The residue that stands out most at this site is an acidic one: a glutamate on a strand of the target, with a leucine two positions before it and an aspartate two positions after. The target is a DUF1425 domain-containing protein from Granulicella, and the binder is a minibinder of 93 residues. Structures and effects alike were computed, by comparing how a prediction model rated the interfaces; nothing was measured.

Target sequence: MNRMRLLAGAGVVMVLAGVSGCRSPYVQADVKNASGATVNLVEVDYPSASFGVQSLAPGAEFHYRFKILGEGETQILWTDAAEKQHTVKGPSLHEGLQGPLMVTITGATATWETQLH

Starting binder sequence: QELENKTVRVYIDNKEFLGRIKYDKNTKKYYILLFAFDSDAEPDEDARFRKLLPEIEVNEDDEDLEVEITEAEAKKLAEDDSFPLSGYKLKKQ

This is the structural model for those sequences.
Amino acid sequence: MNRMRLLAGAGVVMVLAGVSGCRSPYVQADVKNASGATVNLVEVDYPSASFGVQSLAPGAEFHYRFKILGEGETQILWTDAAEKQHTVKGPSLHEGLQGPLMVTITGATATWETQLH
Amino acid sequence: QELENKTVRVYIDNKEFLGRIKYDKNTKKYYILLFAFDSDAEPDEDARFRKLLPEIEVNEDDEDLEVEITEAEAKKLAEDDSFPLSGYKLKKQ
Repeated sequence: MNRMRLLAGAGVVMVLAGVSGCRSPYVQADVKNASGATVNLVEVDYPSASFGVQSLAPGAEFHYRFKILGEGETQILWTDAAEKQHTVKGPSLHEGLQGPLMVTITGATATWETQLH
Repeated sequence: QELENKTVRVYIDNKEFLGRIKYDKNTKKYYILLFAFDSDAEPDEDARFRKLLPEIEVNEDDEDLEVEITEAEAKKLAEDDSFPLSGYKLKKQ
């Protein structure tokens, strides 16, 4: 018995809509290190909190999901292999947005990409 | 605000953690944002990042481990990266 058969007295239509149309109530964040060196103390700040990792190897990435409460700017901070700290501001977010958000550390800076709705 | 975002070391139960000093404008207090990283996570599950994210969910209501410190203590931590913070309460909410 699958959860997609619900609609019909004959037993099934929503299957396709359920599979293709499900959205998480969360932002799915992905943070990638494309700088070519290990970065440390990687911190992402969003309006209601922060997340991060102590170390991120070259080419590595980590994933996090969060709900946005309130509104405000985002930013990412990290310390590079030369022990220099970087801060890059990201998009402003407001409560209720959901979908993918990606931050890529490219060297001395980072790029943000979002498909939030 | 010279202290904001500086790196600190924090010792909790004889374990060393790295953190960053933060300033809460509403309460006018410094705190430390601790990086909880489980480097022993199983590599074949990508659990290393997921366990950090669920450990960061220690932060669902207050997203990271925080230790309240005074401004004088924050200056000490910023100048002496081996200064122990044993005895500080963790803010977990």

The glutamate is Glu43. Around it the target offered greasy side chains (Leu41, Val53, Leu77), polar ones (Gln54, Gln85) and a small-residue stretch, Ala49 and Ser50, running into Phe51 and Gly52. In the starting design, Arg20 and Lys22 on the binder's second strand formed salt bridges with Glu43, and Lys22 also paired with Asp45. Arg20 reached Gln85 and the backbone of Leu41 as well. Leu18, Leu33 and Phe35 packed nearby, Asn5 lay against Leu77, and Glu63 touched Ala49 from a loop. This design was the first parent.

Mutant 1: T7I, R48L

The first mutant carried T7I on strand 1 and R48L on the helix. The predicted effect was negative, and the parent was kept. In the parent, Thr7 packed on the target's Leu41, while Arg48 had no lasting contact with the target. The model did not settle on a reliable interface for the mutant, so its new contacts could not be read. A greasier residue beside a leucine is reasonable chemistry, and nothing in the contacts showed why the pair was unfavorable.

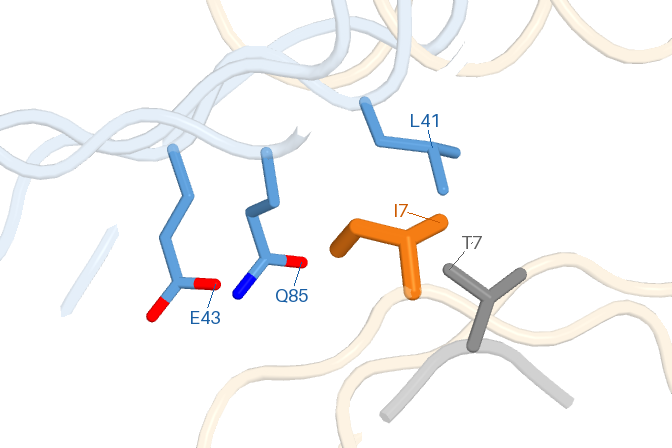
Close-up of T7I near Leu41, Glu43 and Gln85 of the target, with the old side chain gray, the new one orange and the target's residues blue. These views use one predicted model apiece and draw its polar contacts as dashes; the text counts only contacts that most of the models share.

Mutant 2: F49Y, E63V

Here the changes were F49Y on the helix and E63V in the loop. Together they were expected to hurt binding, so the parent stayed in place. Phe49 had not been touching the target, and Glu63 had packed on Ala49. Again no dependable interface was predicted for the mutant. Valine at 63 removed a negative charge and gave a shorter, greasy side chain, but whether that or the added hydroxyl of Tyr49 mattered could not be told.

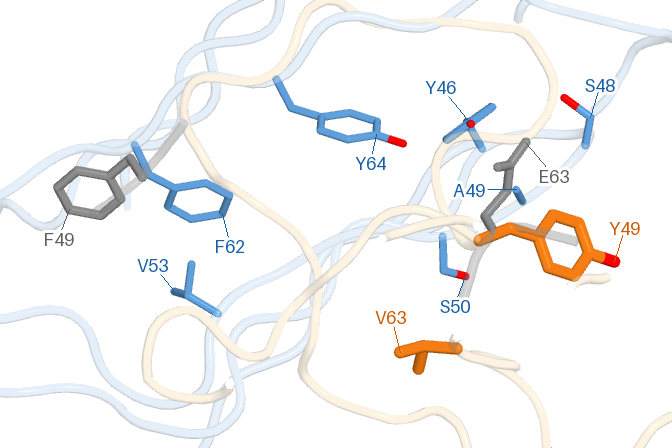
Close-up of F49Y and E63V, with Ala49, Ser50, Phe62 and Tyr64 among the target residues drawn.

Mutant 3: A36V, E63Y, D64A

Three loop changes came together: A36V, E63Y and D64A. The predicted effect was strongly positive, and this mutant became the parent. Glu63 had packed only on Ala49; Tyr63 packed on the target's Phe51, Gly52 and Tyr64. Asp64 had grazed Ser50 and Phe51, and Ala64 still grazed Ser50. Residue 36 made no lasting contact before or after. The binder also shifted, giving a bond between the backbones of Phe37 and Gln54, and bringing Asp38 against Gln54 and into a hydrogen bond with Ser55. A likely contributor was the large aromatic ring of Tyr63, which suits a patch containing Phe51 and Tyr64, though the three changes were never separated.

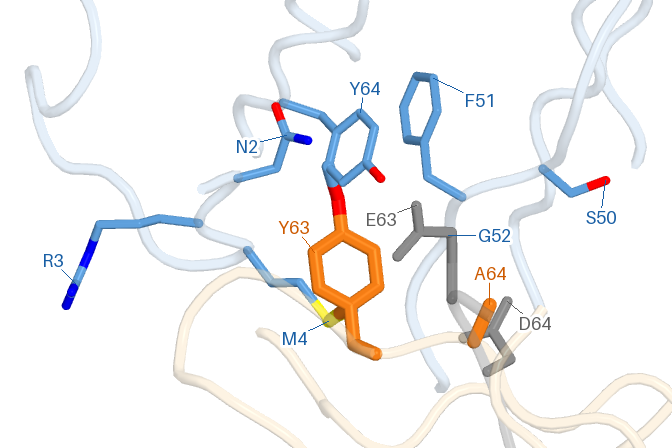
Close-up of E63Y and D64A, with Ser50, Phe51, Gly52 and Tyr64 of the target drawn.

Mutant 4: L18F, R20Q

Two neighbors on strand 2 changed, L18F and R20Q. The mutant was expected to hurt binding badly, and the parent was retained. In that parent, Leu18 packed on Leu41 while its backbone bonded to Gln54. Arg20 did more: a salt bridge with Glu43, hydrogen bonds to Gln85 and the backbone of Leu41, and packing on Leu41, Glu43 and Leu77. No trustworthy interface was predicted for the mutant. Glutamine is polar but uncharged, so it could not have kept the salt bridge, which probably explains part of the loss; the share due to Phe18 is unknown.

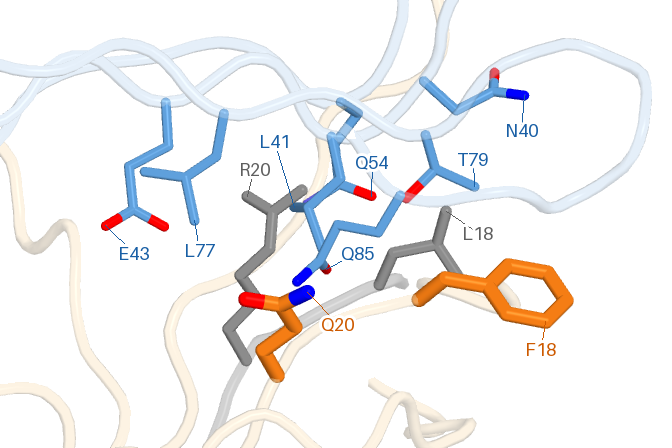
Close-up of R20Q and L18F, with Leu41, Glu43, Gln54, Leu77 and Gln85 of the target drawn.

Mutant 5: L18N, F37E, Y63A

This mutant combined L18N on strand 2 with F37E and Y63A in loops. A large negative effect was predicted, leaving the parent unchanged. Asn18 still packed on Leu41, but the backbone bond from residue 18 to Gln54 was gone. Glu37 packed on Gln54 and bonded to it, in place of the parent's backbone-to-backbone bond. Ala63 lost every contact Tyr63 had made with Phe51, Gly52 and Tyr64. The binder also sat differently on the target. Alanine's small side chain probably left the aromatic patch uncovered, but three changes at once allow no firm assignment.

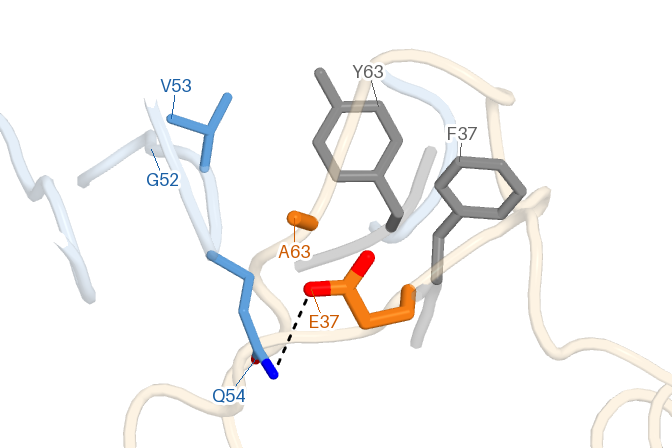
Close-up of Y63A and F37E, with Gly52, Val53 and Gln54 of the target drawn.

Mutant 6: D38T, A41E

The loop changes D38T and A41E were tried next. Their predicted effect was negative, and the parent carried on. Asp38 had packed on Gln54 and bonded to Ser55; Thr38 kept the packing but not the bond. Residue 41 touched nothing in either design. With a shift in the binder, Gln93 also lost its packing on the target's Ala49. The missing bond to Ser55 may have contributed, although A41E could have acted without direct contact.

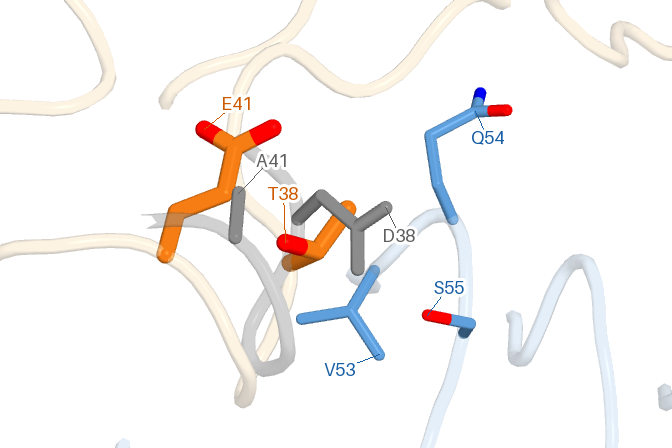
Close-up of D38T and A41E, with Val53, Gln54 and Ser55 of the target drawn.

Mutant 7: N5S, E60D

N5S, on strand 1, was paired with E60D in a loop. The pair was expected to hurt, so the parent was not replaced. Asn5 had packed on the target's Leu77 while its backbone bonded to Gln85. Ser5 kept the backbone bond and lost the packing. Residue 60 had no steady contact either way, and the binder shifted. Serine is smaller than asparagine, which probably accounts for the lost cover over Leu77.

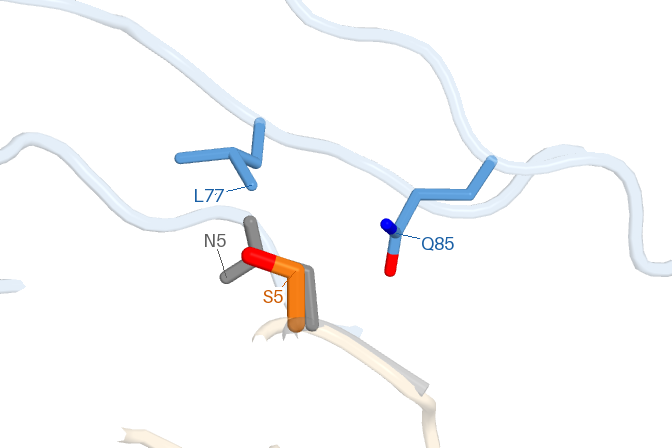
Close-up of N5S, with Leu77 and Gln85 of the target drawn.

Mutant 8: N26F, D62G

N26F and D62G both fell in loops. The predicted effect was positive, and the mutant took over as the parent. Neither Asn26 nor Phe26 held on to the target. Asp62 had made no steady contact, whereas Gly62 formed a backbone-to-backbone bond with the target's Gly52. There were costs: Arg20 no longer packed on Glu43, though its salt bridge remained, and Tyr63 stopped packing on Tyr64. Glycine has no bulky side chain, which may have let the two loops come together, but N26F was not tested apart.

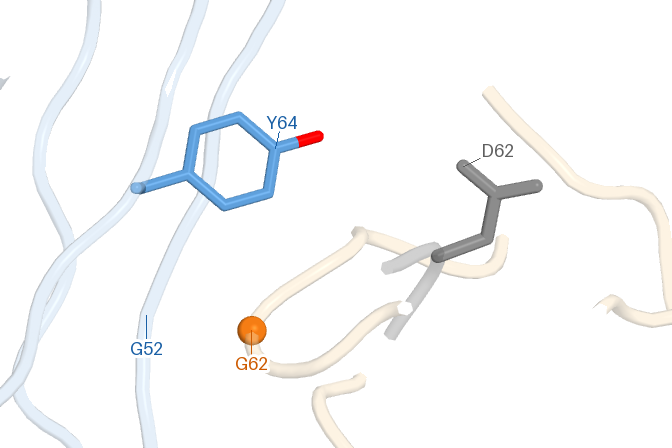
Close-up of D62G, with Gly52 and Tyr64 of the target drawn.

Mutant 9: L18R, T27K, D61G

L18R on strand 2 was joined by the loop changes T27K and D61G. A negative effect was predicted, and the parent stood. Arg18 still packed on Leu41 and gained a salt bridge with the target's Glu83, but the backbone bond from position 18 to Gln54 was lost. Residue 27 made no lasting contact, and residue 61 only grazed Tyr64, as before. The binder shifted: Lys22 packed on Glu43, Leu33 on Ser50 and Phe35 on Gln54, while Phe35 lost Phe51 and its backbone bond to Gln54, and the Gly62 to Gly52 bond disappeared. The new charge pair presumably did not make up for these losses.

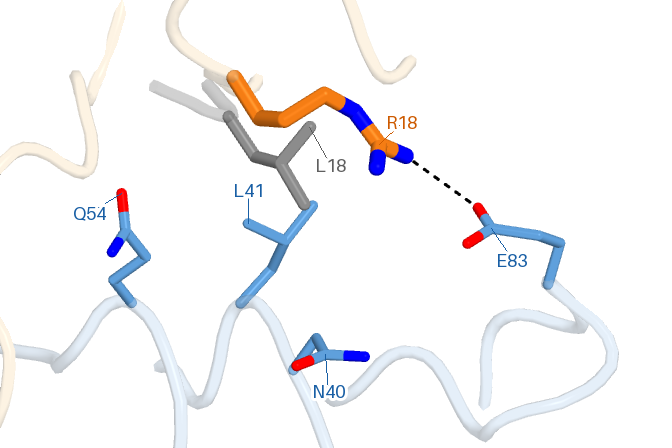
Close-up of L18R, with Leu41, Gln54 and Glu83 of the target drawn.

Mutant 10: L34F, Q93L

L34F lay on strand 3 and Q93L at the very end of the binder. The mutant was expected to hurt binding severely, and the parent was kept. Position 34 touched nothing before or after. Gln93 had packed on Ala49 and its side chain had bonded to the backbone of Ser50; Leu93 did neither. The bond between Gly62 and Gly52 was also lost. Leucine's side chain cannot form hydrogen bonds, a probable reason for part of the drop, though L34F may have disturbed the binder itself.

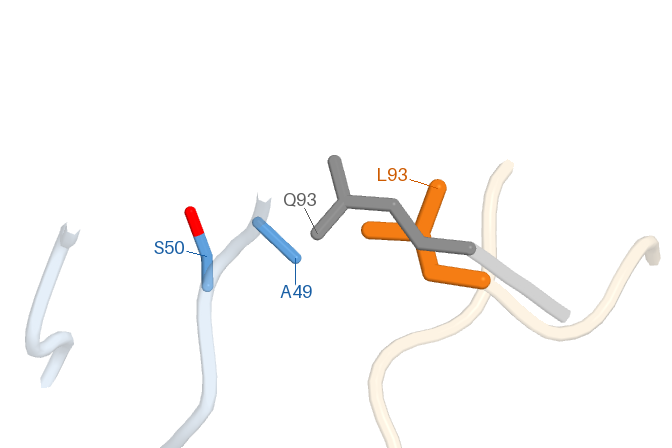
Close-up of Q93L, with Ala49 and Ser50 of the target drawn.

Mutant 11: N5S, L33I, F35I

N5S returned, now with L33I and F35I around strand 3. The predicted effect was strongly negative, so the parent remained. Ser5 again lost Leu77, though it added a side-chain bond to Gln85 beside the backbone one. Ile33 stayed on Glu43. Phe35 had packed on Leu41, Glu43, Ser50, Phe51, Gly52 and Val53; Ile35 gave up Glu43, Ser50 and Phe51 and gained Gln54, with its backbone bond to Gln54 intact. Gln93 also lost its bond to the backbone of Ser50. Isoleucine is smaller and has no aromatic ring, so it probably covered less of this surface.

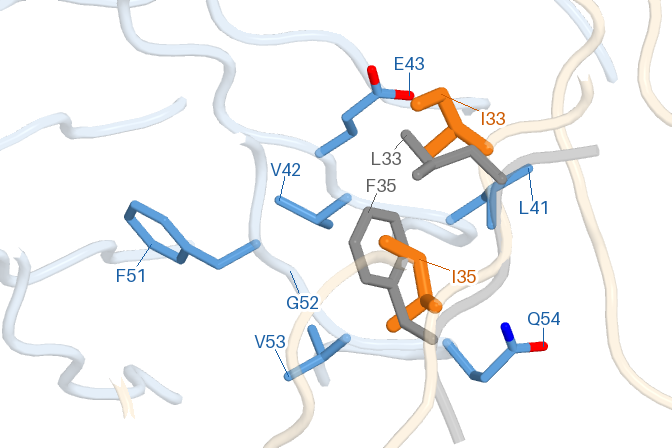
Close-up of F35I and L33I, with Leu41, Glu43, Phe51, Val53 and Gln54 of the target drawn.

Mutant 12: R20V, F35L

This mutant replaced two central residues, through R20V and F35L. It was expected to hurt binding by a wide margin, and the parent was untouched. Arg20 had held Glu43 by a salt bridge, with hydrogen bonds to Gln85 and the backbone of Leu41; Phe35 had its broad set of contacts from Leu41 to Val53. The model gave no interface firm enough to read. Valine has no charge to offer Glu43, a likely part of the problem, but the effect of Leu35 was mixed in.

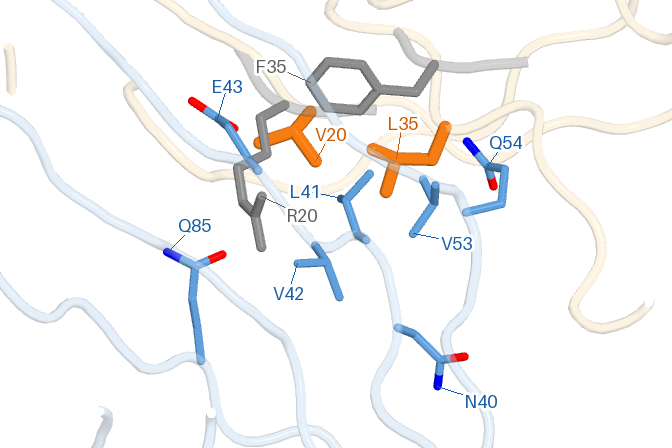
Close-up of F35L and R20V, with Leu41, Glu43, Val53, Gln54 and Gln85 of the target drawn.

Mutant 13: L33F, F35L, D38E

L33F, F35L and D38E were made together. The predicted effect was heavily negative, and the parent held its place. Phe33 kept Glu43 and added Ser50. Leu35 lost Glu43, Ser50 and Phe51 while gaining Gln54, much as Ile35 had. Glu38 made no lasting contact, so Asp38's packing on Gln54 and bond to Ser55 both went. As the binder shifted, Gly62 lost Gly52 and Gln93 lost Ala49. The smaller, non-aromatic Leu35 probably contributed, and the longer acid at 38 evidently did not replace aspartate despite its equal charge.

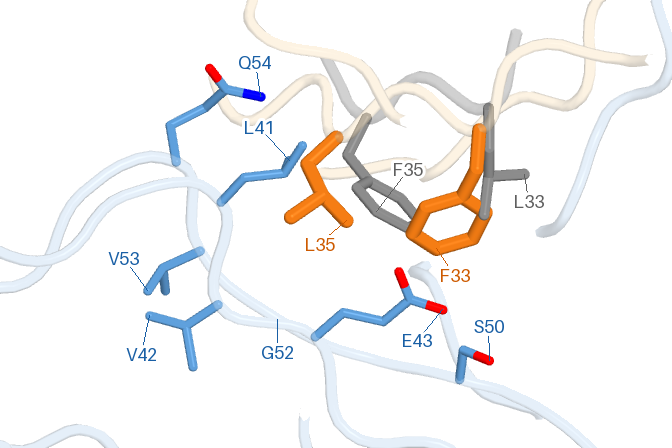
Close-up of F35L and L33F, with Leu41, Glu43, Ser50, Val53 and Gln54 of the target drawn.

Mutant 14: F37K, N59S

The loop changes F37K and N59S followed. The predicted effect was neutral, and the parent was not replaced. Phe37 had only grazed Gln54 in this parent. Lys37 packed on Val53, and its backbone bonded to that of Gln54. Residue 59 stayed clear of the target throughout. The added contacts brought no clear gain, and the structure did not say why.

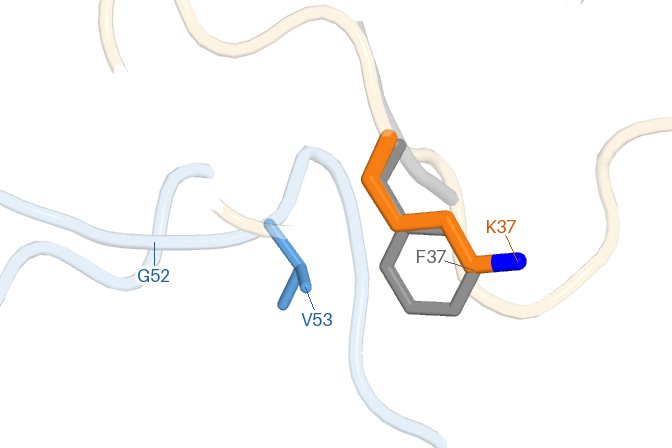
Close-up of F37K, with Gly52 and Val53 of the target drawn.

Mutant 15: D24N, T27K

D24N, on strand 2, was combined with T27K in the loop beyond it. The pair was expected to hurt, and the parent stayed. None of the four side chains, old or new, made steady contact with the target, yet the binder shifted. Both changes made the binder more positive, but the contacts did not explain the result.

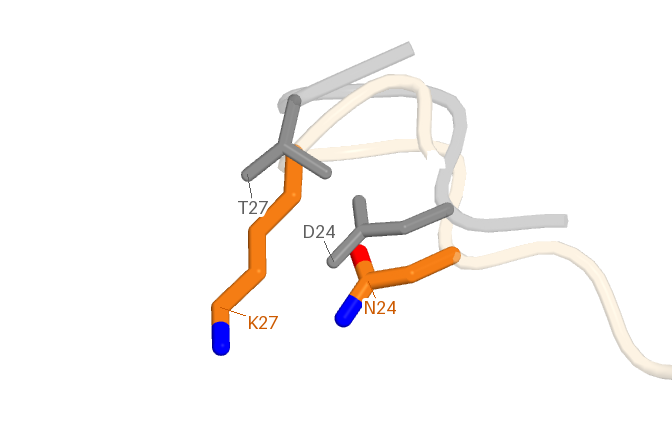
Close-up of D24N and T27K, where no target residue is close enough to be drawn.

Mutant 16: L18R, D24N

L18R and D24N were both on strand 2. The predicted effect was negative, so the parent was retained. Arg18 packed on Leu41, this time without a steady salt bridge to Glu83, and the backbone bond to Gln54 was missing again. Residue 24 touched nothing. Lys22 gained packing on Glu43, Phe35 on Gln54 and Phe37 on the target's Phe62, but Arg20 lost Leu41, and Phe35 lost both Phe51 and its backbone bond to Gln54. The lost bonds to Gln54 may have outweighed the gains.

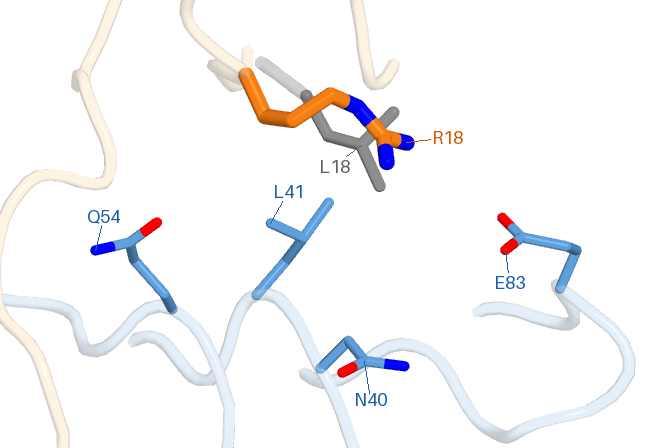
Close-up of L18R, with Leu41, Gln54 and Glu83 of the target drawn.

The best design

The best design was the parent established by N26F and D62G, which also carried A36V, E63Y and D64A. It was predicted to bind far better than the starting design.

Final binder sequence: QELENKTVRVYIDNKEFLGRIKYDKFTKKYYILLFVFDSDAEPDEDARFRKLLPEIEVNEDGYALEVEITEAEAKKLAEDDSFPLSGYKLKKQ

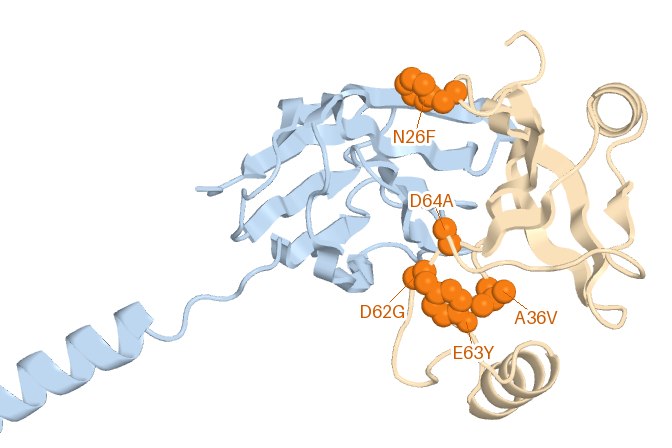
The whole final complex, with the target pale blue, the binder pale orange and the side chains that differ from the start as orange spheres.

What this target wants from a binder

The predictions favor a positive charge facing Glu43. Arg20 filled that role while also reaching Leu41, Leu77 and Gln85, and both uncharged replacements, glutamine and valine, came with large losses, though always beside another change. Lys22 supported it with a second salt bridge.

Position 35 favored a large aromatic side chain. Phenylalanine spanned Leu41 to Val53, and each mutant with isoleucine or leucine there was strongly unfavorable, again in company. At 18, leucine was the best residue tried: it packed on Leu41 while its backbone held Gln54. Phenylalanine, asparagine and arginine all came with losses, even when arginine found Glu83.

At the edges, the predictions favored asparagine at 5 to cover Leu77, aspartate at 38 for Gln54 and Ser55, and glutamine at 93 for Ala49 and the backbone of Ser50. In the loop, glycine at 62 bonded to Gly52. Tyrosine at 63 arrived with the largest gain, while valine and alanine there came with losses; its contacts thinned in the final design, so its value is less certain.

What to avoid, on these predictions, is removing the charge at 20, shrinking the ring at 35, or trading the polar ends at 38 and 93 for side chains that cannot keep the same bonds. Position 37 looked more tolerant, since lysine there was neutral. Residues far from the target also deserve care: D24N with T27K touched nothing and was still expected to hurt.